# Design review: an antibody Fv against a Fonsecaea A/B barrel protein

## The starting interface

The target is a stress-response A/B barrel domain-containing protein from Fonsecaea, possibly just one domain of it. All structures and outcomes here come from structure prediction, with nothing measured in a laboratory.

Target: MATQRMTFFKVFDPEAHNDDLIEKYNILRETNKKDGKPYIRSIIAKPTIANRLDNGYNFVAITTFDSLEDLEFYDKECPAHKKLKEFSNQVTERPPQSVWIYL

Starting Fv: VH: QVQLQESGGGLVNLGGSMTLSCVASGFEFDDYMMSWVRQTPEKTLELVAAINAYGSWKYYPDTLKGRVTISRDNAKKTLYLQMSSLNFEDTALYYCARLDNADFEIDYWGQGTTVTVSS VL: DIELTQSPPSLPVSLGDQVSISCRSSQSLLDDSRDDDLHWYLQKPGQSPKLVIYKASNRASGVPDRFSGSGSGTDFTLKISRVAAEDLGLYFCSQSLQNPITFGSGTKLEIK

Modelled complex:
Amino acid sequence: MATQRMTFFKVFDPEAHNDDLIEKYNILRETNKKDGKPYIRSIIAKPTIANRLDNGYNFVAITTFDSLEDLEFYDKECPAHKKLKEFSNQVTERPPQSVWIYL
Amino acid sequence: QVQLQESGGGLVNLGGSMTLSCVASGFEFDDYMMSWVRQTPEKTLELVAAINAYGSWKYYPDTLKGRVTISRDNAKKTLYLQMSSLNFEDTALYYCARLDNADFEIDYWGQGTTVTVSS
Amino acid sequence: DIELTQSPPSLPVSLGDQVSISCRSSQSLLDDSRDDDLHWYLQKPGQSPKLVIYKASNRASGVPDRFSGSGSGTDFTLKISRVAAEDLGLYFCSQSLQNPITFGSGTKLEIK
Repeated sequence: MATQRMTFFKVFDPEAHNDDLIEKYNILRETNKKDGKPYIRSIIAKPTIANRLDNGYNFVAITTFDSLEDLEFYDKECPAHKKLKEFSNQVTERPPQSVWIYL
Repeated sequence: QVQLQESGGGLVNLGGSMTLSCVASGFEFDDYMMSWVRQTPEKTLELVAAINAYGSWKYYPDTLKGRVTISRDNAKKTLYLQMSSLNFEDTALYYCARLDNADFEIDYWGQGTTVTVSS
Repeated sequence: DIELTQSPPSLPVSLGDQVSISCRSSQSLLDDSRDDDLHWYLQKPGQSPKLVIYKASNRASGVPDRFSGSGSGTDFTLKISRVAAEDLGLYFCSQSLQNPITFGSGTKLEIK
């Protein structure tokens, strides 16, 4: 059953960092592998539209997988995701908010 | 070989100010988060400040906010700590420390520079 | 702030002993990647601290395999299976889950 992981970030100084964070998600799109094969169905990574209910969250990443197992691999083991987190941890307030759903 | 060399410590009067410096070598300084950690005479370790690689995010404990400032000059590979309104509790050995970007553990410490606050 | 309680504060040993040092956190240290953000440092006499174990159980580079870390959530242990002279000094646990980074009060490993 397909799954989706939505991660909300508070990006520091978004004018300075948003484009770089988007580029890291482009690299993730190109380099993700599980058992030697790409496994992430789709990635959306975008600044959000500011509003009074956003609680300071200003960037969202939405990743879609074919199974919960693939989502759990992304969450815990994926080397490409770990590399992205080395950057995102420096430019966002920790921890992000993360929610998972079945599609 | 990662090297972190602190300087600028010494004797300072109560209520005074000082700036500590840390020169880094042996790694890509521009890519790393950095911090200052102090060790009191009782050997207690305390975070003083942290800064990301870009200078866009800085952290100070609530007890130190308003009187410490962390900064960095990536061209000079140098980390700075400015302290003001010094009190006796600021007497400590101050370490420059490198943070791992993934997990924020301190993976390298300098040798430290001693600050002694006297009346 | 997250408080870390270390025990014992002092550990007199003979070379070759197996020893354990405990660290208890005031709240869970499990992060959003399901890793425990608990680390162990050794400060040898006259030296700065050095990383021994990161993320509860991973040995830092150059650390011998007689060091092992275990635990999860709030309770963590550092074990040394055969204490050598170079292992003596002051051990700290530390958490990096949230700011400020905090440290335990230390455990002095010394010859009895």

Numbering is sequential along each chain, with HC for the binder's heavy chain and LC for its light chain.

The HC loops gather around target Asn89 and Gln90 on a helix, with CDR-H2 extending to target Phe12 and His17. CDR-L1 meets the target's charged Asp75, Lys76 and Lys85, while CDR-L3 lies along the loop carrying target Arg94. Each variant is built on and compared with the template, the best design so far.

## CDR-H2 and the CDR3 loops

The first variant is HC Tyr54Leu/Ala102Lys. Tyr54 rests against target His17, Phe87, Gln90 and Val91, and Ala102's backbone hydrogen-bonds to target Asn89. The result is a large predicted loss, with no reliable binding mode. Losing the ring or crowding the helix with lysine could each be responsible.

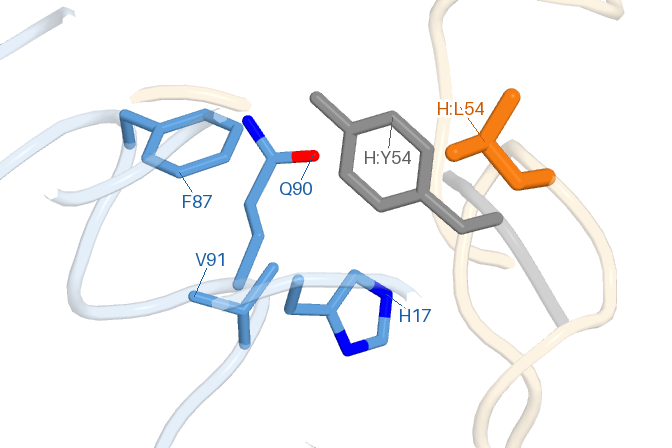
HC Tyr54Leu near target His17, Phe87, Gln90 and Val91, with the old side chain gray, the new one orange and target residues blue. Throughout, dashed lines are the polar contacts of just the one model drawn; the discussion ignores those that don't recur across predictions.

HC Trp57His changes the ring lying against target Phe12. It is expected to enhance affinity and becomes the template. Histidine keeps that contact, while HC Tyr54 leaves target His17 and Val91, and the LC gains contacts with target Lys76, Arg94 and Trp100. The smaller ring may let the whole Fv settle differently.

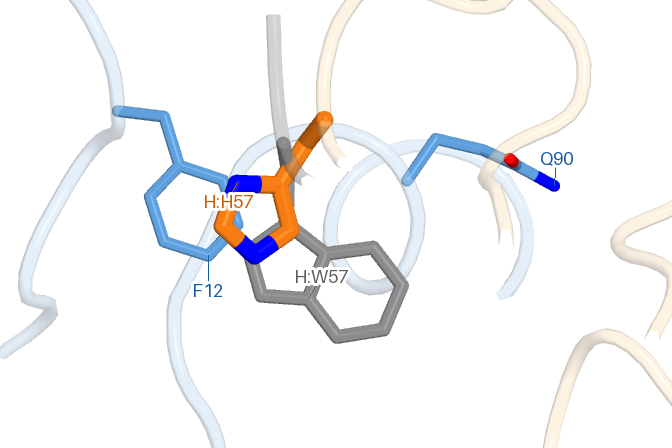
HC Trp57His with target Phe12 and Gln90.

LC Leu97Tyr replaces a side chain that only grazes target Arg94 and Pro95. It comes out far behind in the prediction. Tyrosine does lie against Pro95, ordinarily a favorable pairing, so the contacts do not explain the loss.

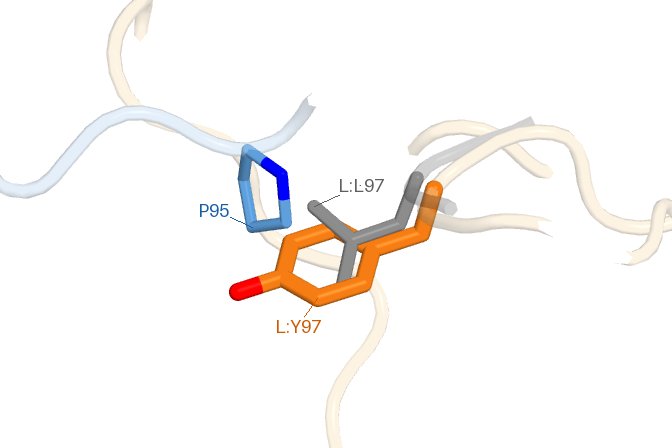
LC Leu97Tyr beside target Pro95.

HC His57Asn puts an amide where the imidazole meets target Phe12. This is predicted to weaken binding. Asparagine still reaches Phe12, but probably offers a poorer packing surface than a compact ring.

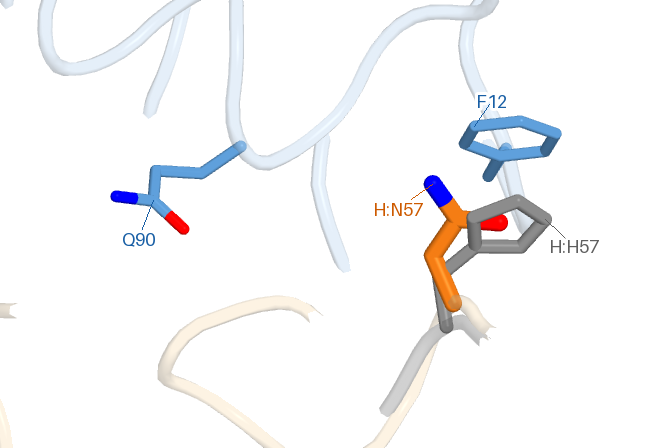
HC His57Asn with target Phe12 and Gln90.

LC Gln98Gly removes a side chain in marginal contact with target Arg94 and Pro95, and gives a predicted loss. Glycine makes no lasting contact, and LC Asn99 loses its hydrogen bond to Arg94, although CDR-H2 regains contact with target His17 and Val91. Added flexibility may unsettle CDR-L3.

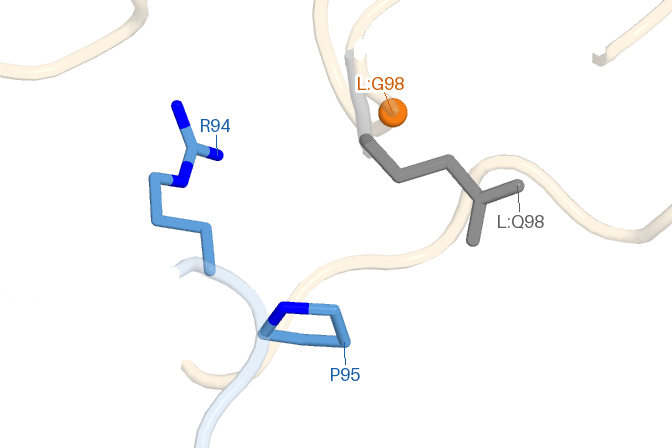
LC Gln98Gly near target Arg94 and Pro95.

## Around target Asn89 and Gln90

HC Met33Ile/Asn101Glu edits two neighbors of target Gln90. Met33 leans on it, while Asn101 hydrogen-bonds to it, touches target Glu86 and bonds through its backbone to target Asn89. The pair comes out ahead in the prediction and is carried forward. Ile33 covers both Asn89 and Gln90, and LC Asp37 gains a salt bridge to target Arg94. Glu101 keeps the backbone bond but brings a like charge close to Glu86. Better packing may outweigh that repulsion, though neither edit is isolated.

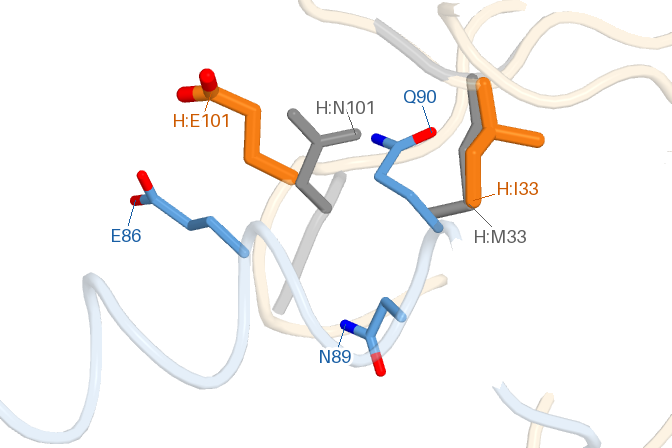
HC Met33Ile/Asn101Glu with target Glu86, Asn89 and Gln90.

Next, HC Phe104Trp joins LC Leu97Asn. Phe104 sits against target Asn89 and Arg94, and Leu97 now contacts target Pro95 and makes a backbone hydrogen bond to Arg94. Affinity is expected to drop sharply. Trp104 keeps both partners, but Asn97 hardly reaches the loop. The lost grip is a plausible cause, as is tryptophan's bulk.

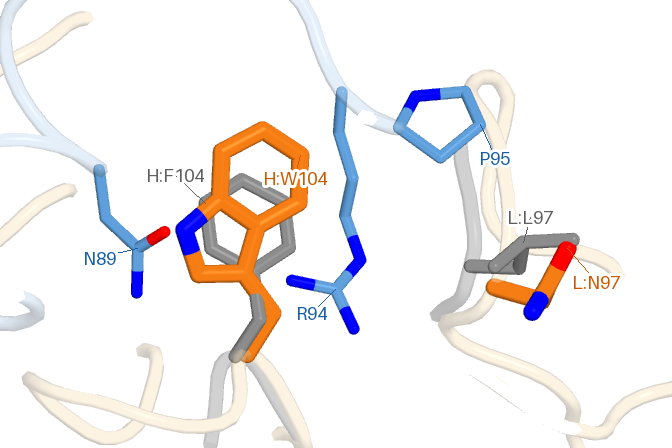
HC Phe104Trp and LC Leu97Asn with target Asn89, Arg94 and Pro95.

HC Tyr54His/Phe104Asp comes with LC Ser33Tyr/Gln98Val. Tyr54 contacts target Phe87 and Gln90, and Phe104 target Asn89 and Arg94. Ser33 touches target Asp75 and hydrogen-bonds to target Lys85, while Gln98 skims the Arg94 loop. A large predicted loss follows, and no dependable complex emerges. Replacing Phe104's ring with a charge may be costly, but the edits cannot be separated.

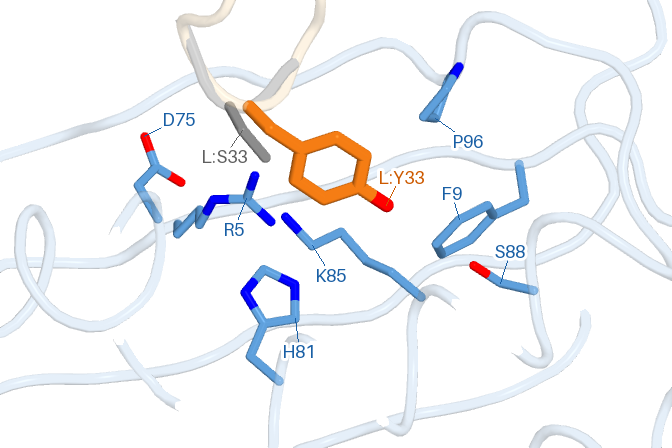
LC Ser33Tyr, laid onto the template's pose, among target Arg5, Phe9, Asp75, His81, Lys85, Ser88 and Pro96.

## CDR-L1 and its partners on the heavy chain

LC Asp32Thr/Ser33Ile alters the loop facing the target's charged patch. Asp32 holds target Arg5 by a salt bridge and a backbone hydrogen bond and rests on target Pro96, while Ser33 bonds to target Lys85. The variant is predicted to diminish binding greatly. Thr32 only brushes target Asp75, and Ile33 target Trp100. These branched, uncharged residues apparently leave Arg5 and Lys85 without their partners.

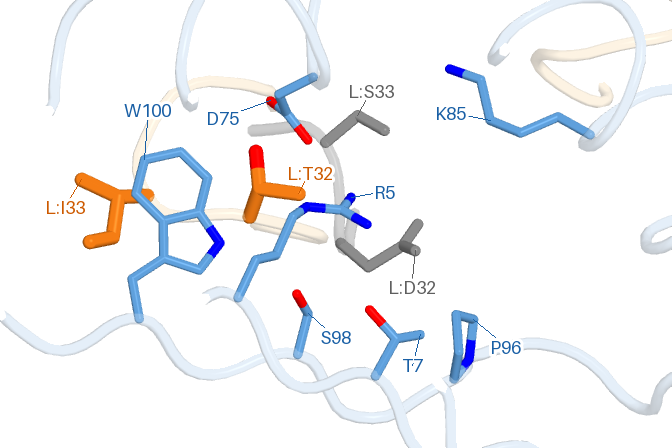
LC Asp32Thr/Ser33Ile with target Arg5, Thr7, Asp75, Lys85, Pro96, Ser98 and Trp100.

HC Ala53Ile/Ser56Lys is combined with LC Asp32Asn/Asp37Pro. Ala53's backbone bonds to target Gln90, Ser56 is just within reach of target His17, and the aspartates pair with target Arg5 and Arg94, respectively. The combination falls far behind in the prediction, with no convincing placement. It removes both acidic partners, enlarges CDR-H2 and constrains CDR-L1 with proline, any of which might matter.

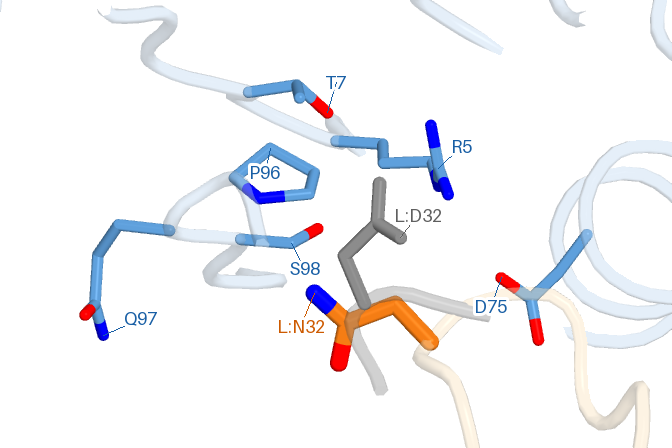
LC Asp32Asn with target Arg5, Thr7, Asp75, Pro96, Gln97 and Ser98.

HC Glu101Ser is paired with LC Arg34Trp. Glu101 lies against target Glu86 and makes its backbone bond to target Asn89. Arg34 bonds through its backbone to target Lys76 and contacts target Trp100. The predicted loss is large. Trp34 hydrogen-bonds to target Asp75 and lies against Lys76, but Ser101 scarcely meets the helix, and LC Asp32 loses its backbone bond to target Arg5. Any benefit from removing the like charge seems outweighed by lost anchors.

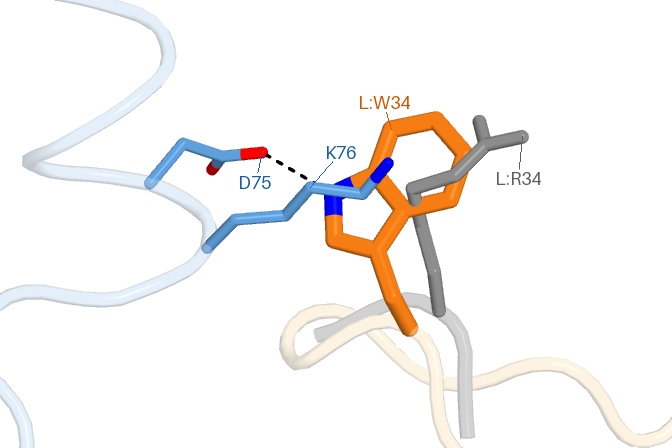
LC Arg34Trp near target Asp75 and Lys76, with the old binder laid onto the new pose.

HC Asn52Ser/Ala53Tyr accompanies LC Ser33Asp/Arg34Lys. Both HC residues hydrogen-bond to target Gln90, Ser33 to target Lys85 and Arg34 to target Lys76. This is predicted to weaken binding severely, and the complex is too uncertain to read. Shortening Asn52 while enlarging Ala53 could disrupt the fit around Gln90, but no single edit can be blamed.

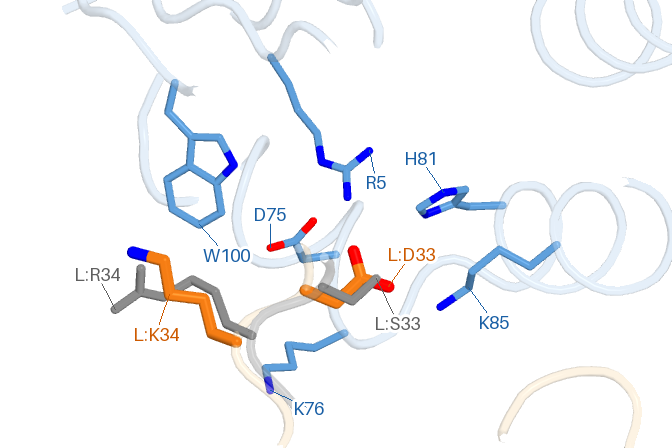
LC Ser33Asp/Arg34Lys, laid onto the template's pose, with target Arg5, Asp75, Lys76, His81, Lys85 and Trp100.

## The Phe12 edge and the charged patch

HC His57Leu offers target Phe12 an aliphatic side chain in place of the ring it touches. The edit is expected to reduce affinity greatly and leaves no trustworthy pose. Together with the tryptophan and asparagine results, this suggests that the site favors a small, flat, polar ring over hydrophobicity alone.

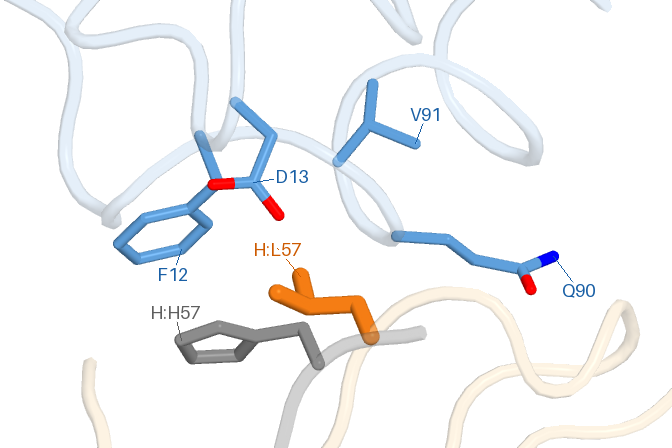
HC His57Leu near target Phe12, Asp13, Gln90 and Val91.

HC Leu99Phe/Glu101Asn comes with LC Asp32His/Ser33Asp. Leu99 has no stable target contact, Glu101 sits by target Glu86, Asp32 pairs with target Arg5, and Ser33 bonds to target Lys85. The result is a large predicted gain and a new template.

Asp33 forms salt bridges to both Arg5 and Lys85, despite nearby target Asp75. His32 keeps the backbone bond to Arg5 and the contact with target Pro96. The restored Asn101 holds target Asn89 without repelling Glu86, and Phe99 still makes no lasting contact. Moving the acid one position along CDR-L1 plausibly helps, but the credit is shared. The earlier variant containing Ser33Asp shows that this edit does not guarantee a gain.

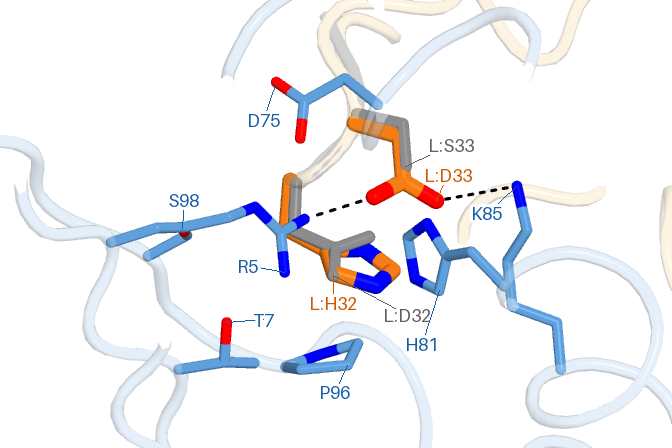
LC Asp32His/Ser33Asp with target Arg5, Thr7, Asp75, His81, Lys85, Pro96 and Ser98.

## Along the helix and the Arg94 loop

HC Tyr54Phe is joined by LC Leu97Tyr. Tyr54 rests on target Phe87 and Gln90, and Leu97 holds target Arg94 and Pro95. Predicted binding is essentially unchanged, so the template stays. Both replacements keep those contacts, suggesting that Tyr54's hydroxyl is dispensable. Since Leu97Tyr alone gave a large predicted loss earlier, its effect seems to depend on the surrounding design.

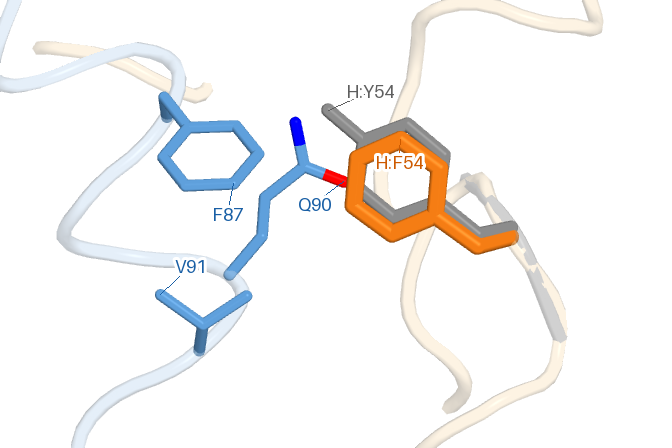
HC Tyr54Phe with target Phe87, Gln90 and Val91.

HC Ile33Leu and LC Leu97Val reshape the side chains against target Gln90 and Pro95, respectively. They come out behind in the prediction. Leu33 keeps its contact, and HC Asp31 and Asn101 gain hydrogen bonds to Gln90, but Val97 loses the backbone bond to target Arg94 and most of its contact with Pro95. Valine may be too short here.

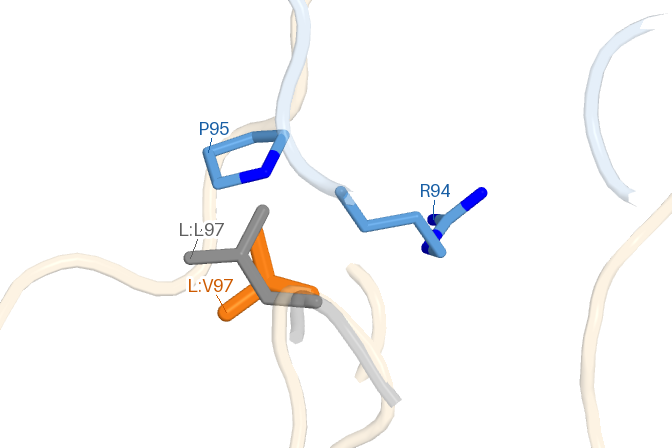
LC Leu97Val beside target Arg94 and Pro95.

HC Asp31Asn/Asn101Ser is combined with LC Asp33Tyr/Leu97Arg. Asp31 grazes target Gln90, Asn101 holds target Glu86 and Asn89, Asp33 bridges target Arg5 and Lys85, and Leu97 grips target Arg94 and Pro95. The variant is predicted to diminish binding markedly. Asn31 and Ser101 form hydrogen bonds to Gln90 and Glu86, but the backbone bonds from positions 101 and 97 disappear. Tyr33 merely lies against the basic residues, and LC Asp37 loses its salt bridge to Arg94. The lost charge pairing probably contributes.

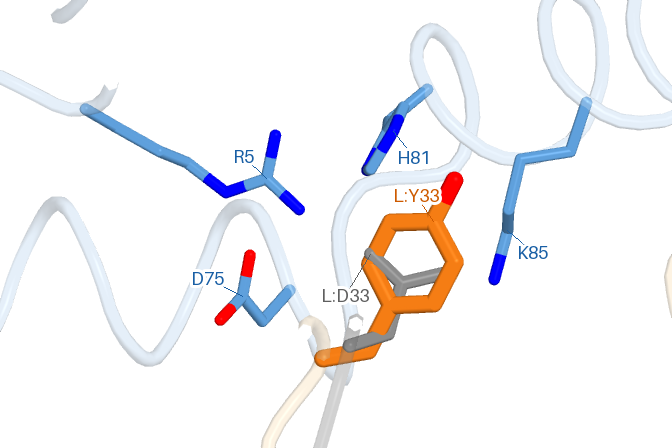
LC Asp33Tyr with target Arg5, Asp75, His81 and Lys85.

## The resulting Fv

The best design carries HC Met33Ile/Trp57His/Leu99Phe and LC Asp32His/Ser33Asp. Its interface is confidently modelled, and it comes out far ahead of the start in the prediction.

Final Fv: VH: QVQLQESGGGLVNLGGSMTLSCVASGFEFDDYIMSWVRQTPEKTLELVAAINAYGSHKYYPDTLKGRVTISRDNAKKTLYLQMSSLNFEDTALYYCARFDNADFEIDYWGQGTTVTVSS VL: DIELTQSPPSLPVSLGDQVSISCRSSQSLLDHDRDDDLHWYLQKPGQSPKLVIYKASNRASGVPDRFSGSGSGTDFTLKISRVAAEDLGLYFCSQSLQNPITFGSGTKLEIK

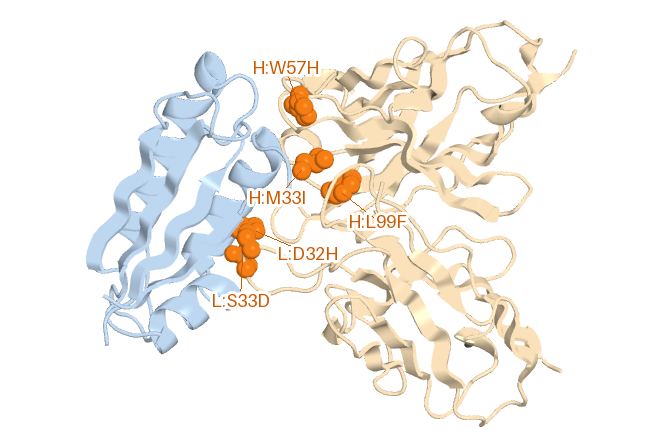
The final complex, with the target pale blue, the binder pale orange and side chains that differ from the start as orange spheres.

## What the target favors

The predictions favor a close fit around target Asn89 and Gln90, supplied by HC Ile33, Asn52 and Phe104 and the backbones of HC Ala53, Asn101 and Ala102. They also favor an aromatic ring at HC 54 against target Phe87, and histidine at HC 57 against target Phe12. That histidine is the only predicted gain traced to a single edit.

On the LC, they favor acids facing the target's basic residues: Asp33 between Arg5 and Lys85, Asp35 at Lys76 and Asp37 at Arg94. LC His32 and Arg34 add backbone bonds and cover target Pro96 and Trp100. Leucine at LC 97 is the dependable choice against target Pro95, with tyrosine tolerated in only one setting.

The predictions argue against leucine or asparagine at HC 57 and glycine at LC 98. With less certainty, because the edits came in groups, they also disfavor bulky residues at HC 53 and 102, serine at HC 101, short side chains at LC 97, and anything that leaves target Arg5 and Lys85 without an acidic partner.